Designing a minibinder against a Jiella head-tail adaptor protein

The target was a head-tail adaptor protein from Jiella. Its binding site consisted mainly of two β-strands and the loop between them, with a pair of arginines from another strand alongside.

Target sequence: MAEAGLLNERIAFDEKVATQGEGGGTVSGFAEQFVVAARRRYLRGGEGVQAARLEGRQPVVLTIRRSSQSQGITPEWRARDARSGVVYEIRSVEPSEDRRDLDLLCEVENP

Starting binder, 65 residues: HNFDEVTVVVRGRSIELRRTSKNDFEFASPASAPAFGGRRARIRGREERDEDGEPYLELLIRLLQ

Every structure and outcome here was computed rather than measured, with each change judged from a model's assessment of the predicted interface.

In the starting model, the binder's fifth strand ran along target residues Thr26 to Glu32, making backbone hydrogen bonds through Leu57, Leu59 and Ile61. Its first strand bonded to target Ala18 through the backbone of Val9. Each candidate was made from the best design so far and compared with it.

The first candidate combined Leu57→Ile with Leu59→Arg, and predicted affinity fell sharply. Both leucines had rested against target Val27, and without them the binder could not be placed reliably. A charged arginine probably suited that hydrophobic spot poorly, though the isoleucine may have contributed.

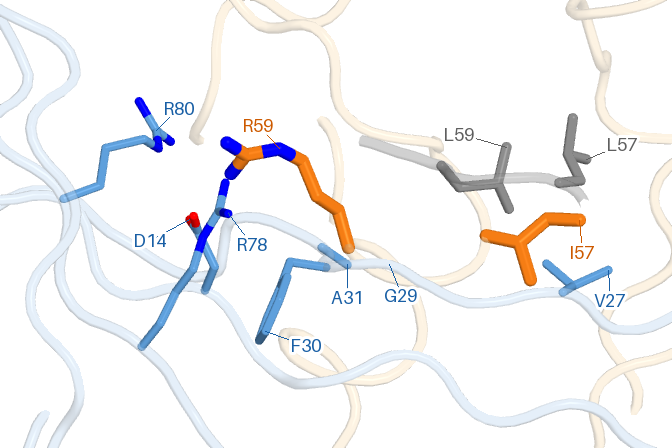
Leu57→Ile and Leu59→Arg laid onto the earlier pose near target Val27 and Phe30, with old side chains gray, new ones orange and target residues blue. Here and below, any dashes link polar atoms that lie close in one sampled model; a bond that most other predictions lack is treated as absent in the text.

With Asn2→Thr and Val9→Phe, predicted affinity was about the same, and the starting design was retained. Binder position 2 had no lasting contact in either form. Phe9 kept valine's backbone bond to target Ala18 and its contact with Gln20, so the larger ring seemed to add little. Binder Tyr56 also gained a contact with target Ser28, to no evident benefit.

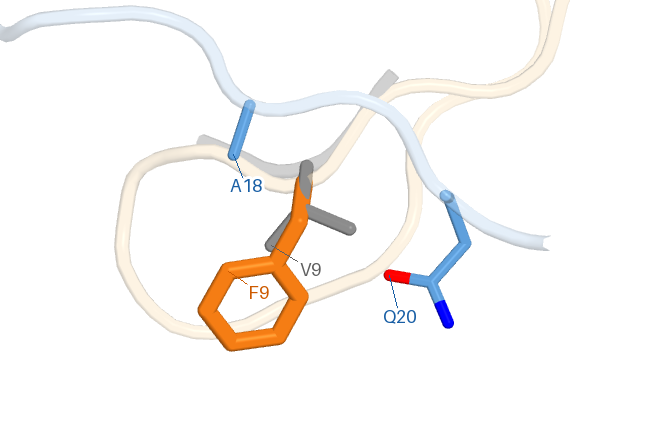
Val9→Phe beside target Ala18 and Gln20.

Ile61→Tyr, on its own, greatly diminished predicted binding. The isoleucine had sat against target Ala31 while its backbone bonded to Phe30 and Glu32, and the tyrosine version had no convincing binding mode. A long, polar-tipped ring may not have fitted where the two backbones came so close.

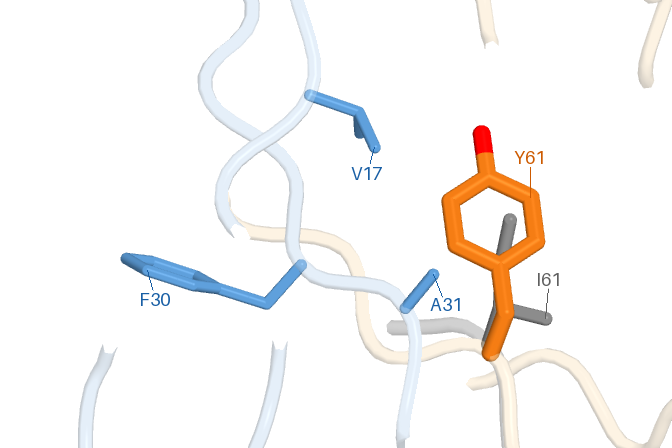
Ile61→Tyr with target Val17, Phe30 and Ala31.

Pairing Val6→Tyr with Phe36→Trp lowered predicted affinity steeply. Val6, in the binder's first strand, had touched target Val27, and Phe36, in its helix, had touched target Ala31. No dependable complex emerged. Both replacements added bulk, which suggested crowding, but either could have been responsible.

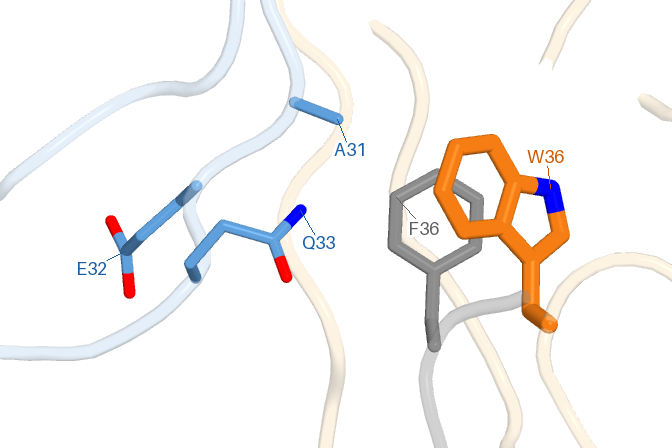
Phe36→Trp near target Ala31, Glu32 and Gln33.

Ser14→Asp together with Leu59→Trp was predicted to diminish binding severely. Ser14, in the binder's second strand, had hydrogen-bonded to target Gln20, while Leu59 had lain in the middle of the paired strand. The binder's position became uncertain, perhaps because the serine's bond was lost or because tryptophan was too large beside target Val27.

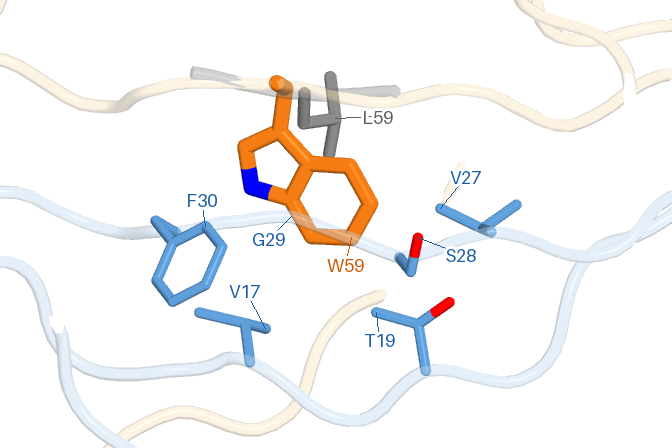
Leu59→Trp among target Val17, Thr19 and Val27 to Phe30.

The next candidate carried Arg11→Met and Ser14→Glu, which left predicted affinity essentially level and were not kept. Binder Arg11 had hydrogen-bonded from a loop to target Glu15 and Gln33. Methionine instead leaned on target Val17 and made a backbone bond to Ala18, while binder Glu14 found no regular partner.

The binder also shifted. Its Val9 gained a backbone bond to target Gln20, its Glu58 a salt bridge to target Arg78, and its Leu60 a contact with target Arg80. Meanwhile binder Phe3, Val6 and Val8 came away from target Gly25, Val27 and Val17, respectively. The gains and losses apparently cancelled.

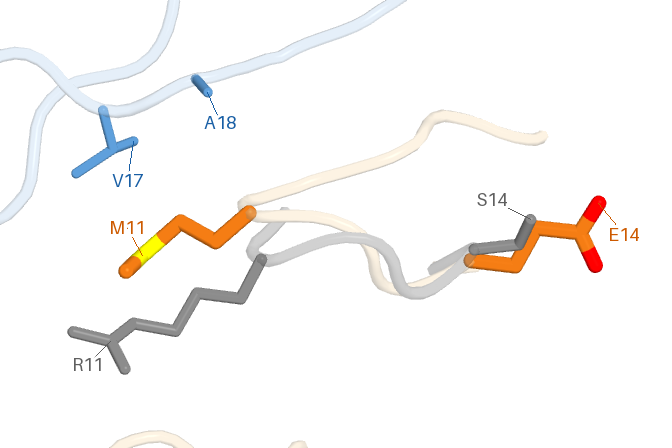
Arg11→Met and Ser14→Glu with target Val17 and Ala18, the old binder laid onto the new pose.

Leu59→Asn alone caused a large fall in predicted affinity, and the binder no longer docked convincingly. Asparagine is close to leucine in size and could in principle make the same backbone bonds to target Ser28 and Phe30. The likely loss was therefore the hydrophobic contact with target Val27.

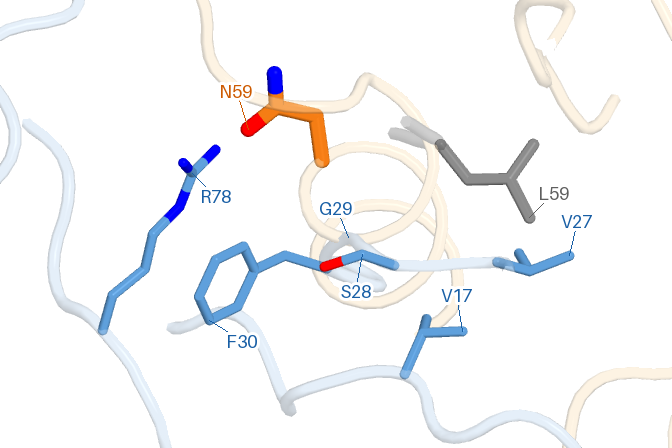
Leu59→Asn overlaid on the earlier pose, near target Val17, Val27, Ser28 and Phe30.

When Leu59→Tyr was combined with Leu63→His, modelled binding weakened greatly and no reliable arrangement was found. Binder Leu63 had lain against target Glu32 and Gln33. The histidine's share was unclear, but charged, polar and aromatic residues at position 59 had now all accompanied large losses, suggesting a need for a moderately sized aliphatic side chain.

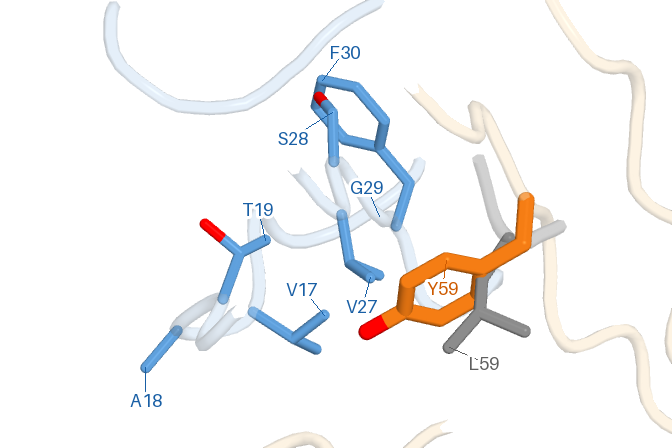
Leu59→Tyr with target Val17 to Thr19 and Val27 to Phe30.

Ile61→Asn with Arg62→Asn sent predicted affinity far down, leaving the complex poorly defined. Binder Arg62 had been near target Arg80, so removing its charge might have eased repulsion. Any such relief was outweighed, plausibly by the loss of isoleucine's contact with target Ala31 or by asparagine's low preference for β-strands.

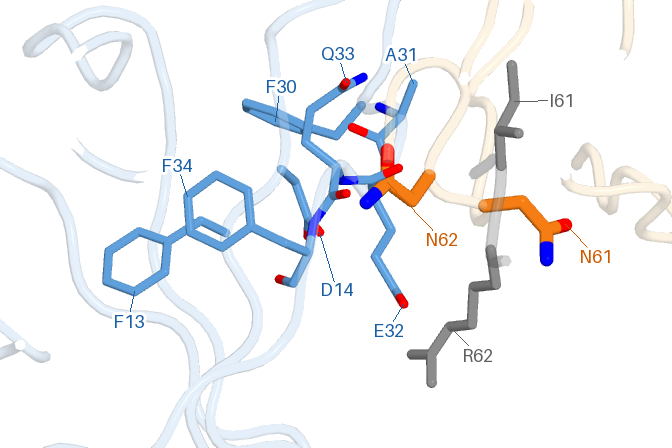
Ile61→Asn and Arg62→Asn laid onto the earlier pose beside target Phe30 to Phe34.

A candidate with His1→Gln and Tyr56→Leu was predicted to bind much more weakly. Binder His1 had only grazed target Gly24, whereas Tyr56 had rested on target Thr26 at the start of the strand pairing. That made the missing tyrosine ring the likelier cause, although there was no trustworthy structure or single replacement to confirm it.

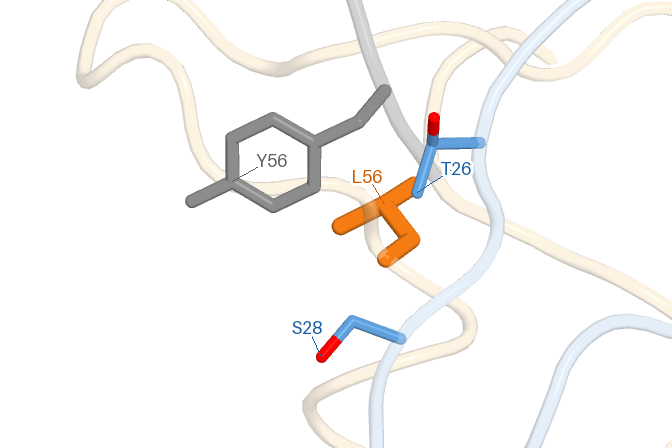
Tyr56→Leu overlaid on the earlier pose by target Thr26 and Ser28.

Leu59→Arg, this time with Leu63→Val, brought a steep fall in predicted affinity. The leucines had met target Val27 and target Glu32 and Gln33, respectively, and the altered binder found no credible position. Arginine at 59, shared with the first candidate, was the likelier cause, though the valine was not tested alone.

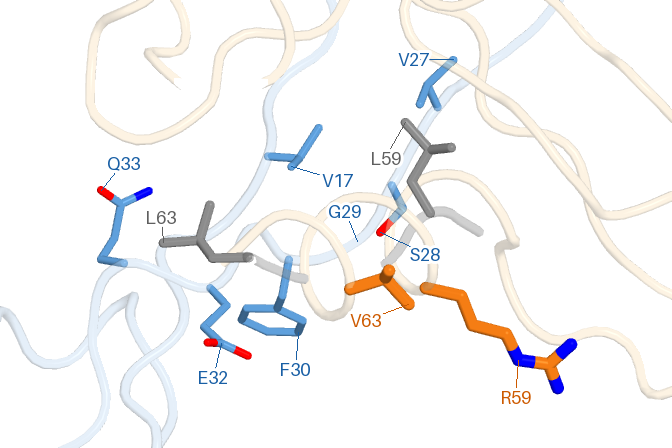
Leu59→Arg and Leu63→Val laid onto the earlier pose near target Val27 to Phe30, Glu32 and Gln33.

Leu57→Phe diminished predicted binding, though less drastically than the earlier losses. The leucine had contacted target Val27 between backbone bonds to Thr26 and Ser28, and with phenylalanine the binder's placement was doubtful. Since both residues are hydrophobic, size or shape probably mattered here too.

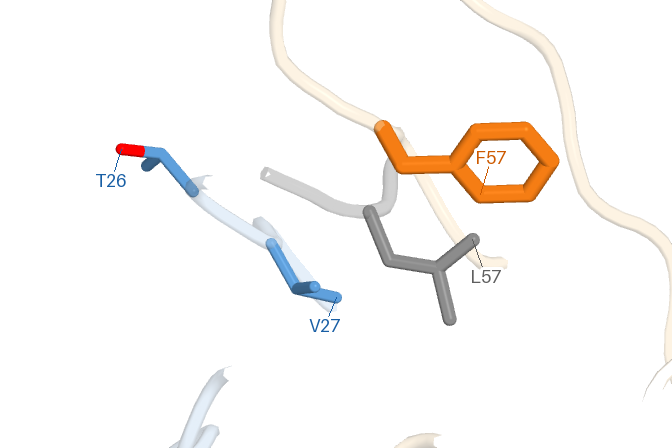
Leu57→Phe beside target Thr26 and Val27.

Val8→Ile raised predicted affinity, and this candidate became the best design so far. In the binder's first strand, isoleucine touched the same target residues as valine had, Val17 and Val27. Its extra carbon probably filled the space between them more snugly while preserving the β-branched shape that suits a strand.

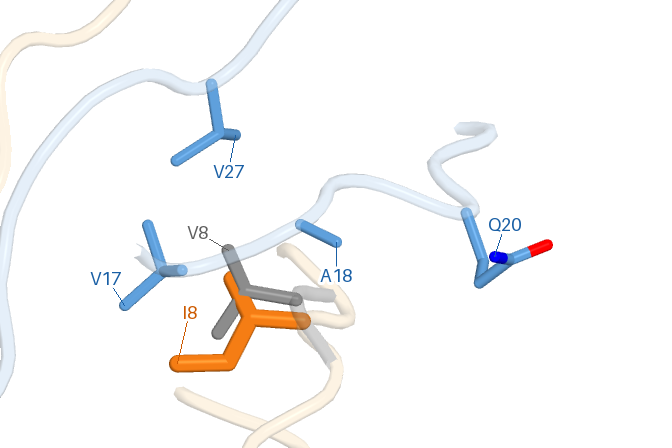
Val8→Ile with target Val17, Ala18, Gln20 and Val27.

On the Ile8 design, Glu5→Arg made no appreciable difference to predicted affinity and was dropped. Binder Glu5 had only brushed target Glu22, and arginine formed no persistent contact despite the now complementary charge. Elsewhere, binder Leu63 lost touch with target Gln33.

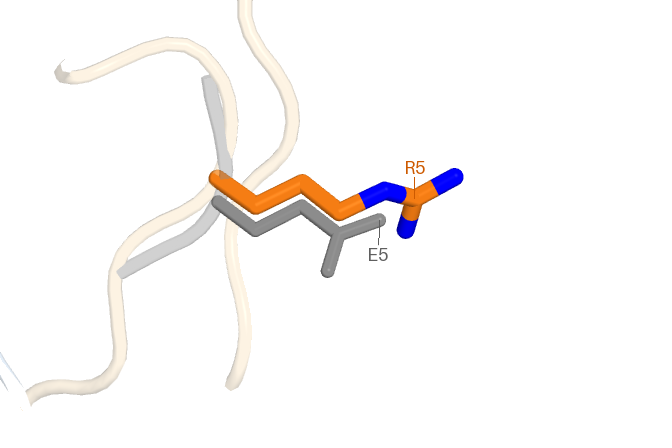
Glu5→Arg, with no target residue close enough to be drawn.

Arg40→Pro and Leu60→Glu together were predicted to boost binding, and both were carried forward. Binder Leu60 had lain on target Phe30, whereas glutamate formed a salt bridge with target Arg78, despite the nearby negative charge of target Asp14. Binder Glu58 gained a contact with target Ser28, binder Arg62 came near the like-charged target Arg78, and binder Leu63 left target Gln33. The salt bridge was the most plausible benefit, but Pro40, in a loop with no stable target contact before or after, could have helped indirectly.

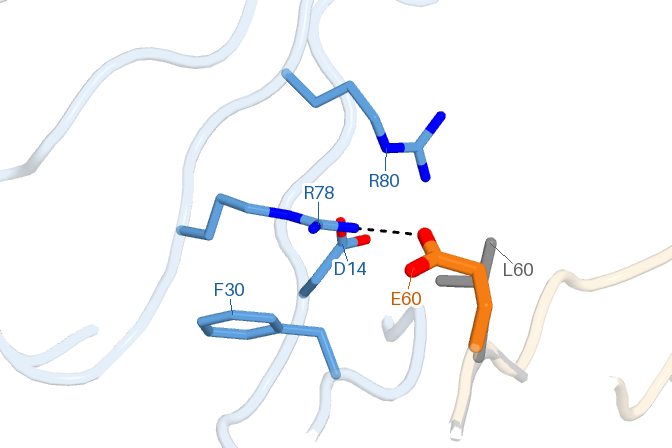
Leu60→Glu among target Asp14, Phe30, Arg78 and Arg80.

With Phe3→Asn and Val6→Gly, predicted affinity plunged and the binder had no well-defined position. Binder Phe3 had covered target Gly25, and Val6 had met target Val27. Both replacements removed hydrophobic surface, and glycine may also have loosened the first strand, but their effects could not be separated.

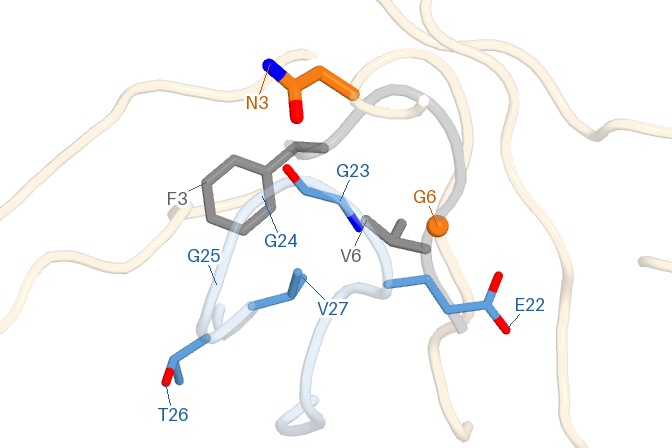
Phe3→Asn and Val6→Gly beside target Glu22 to Val27.

Ser14→Asp with Pro34→Ala increased predicted affinity, and both were kept. By then binder Ser14 only skimmed target Gln20, and aspartate made no consistent contact. Neither did binder position 34 in either form, so the contacts did not explain the gain, though alanine may have steadied the helix. The tolerance of binder Asp14 here suggested that tryptophan had caused the earlier loss with Ser14→Asp and Leu59→Trp.

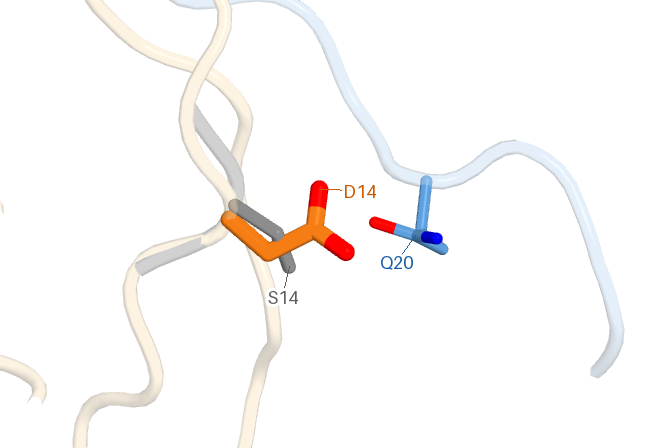
Ser14→Asp near target Gln20.

The best design overall thus carried Val8→Ile, Ser14→Asp, Pro34→Ala, Arg40→Pro and Leu60→Glu. Its interface was confidently modelled, and its predicted affinity was far above that of the starting binder.

Final sequence: HNFDEVTIVVRGRDIELRRTSKNDFEFASPASAAAFGGRPARIRGREERDEDGEPYLELEIRLLQ

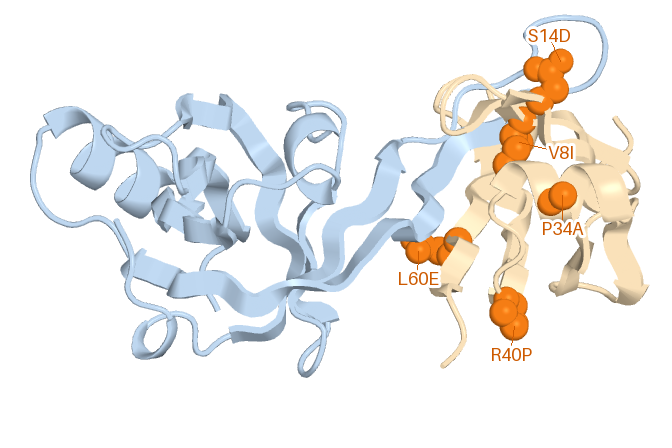
The whole final complex, with the target pale blue, the binder pale orange and the side chains that differ from the start as orange spheres.

The predictions favored a binder that paired one strand with target Thr26 to Glu32, bonded another to Ala18, and covered target Val17, Val27 and Ala31 with closely fitting hydrophobic side chains. On the binder, that meant leucine at 57 and 59 and isoleucine at 8 and 61. Paired replacements gave less direct support for keeping Phe3, Val6, Phe36 and Tyr56, and for a glutamate at 60 facing target Arg78. Binder positions 2, 5, 9, 11 and 14 were more forgiving. The changes to avoid were aromatic rings at 57, 59 or 61, polar or charged side chains in place of those aliphatic residues, and stripping away the hydrophobic cover around target Gly25 and Val27.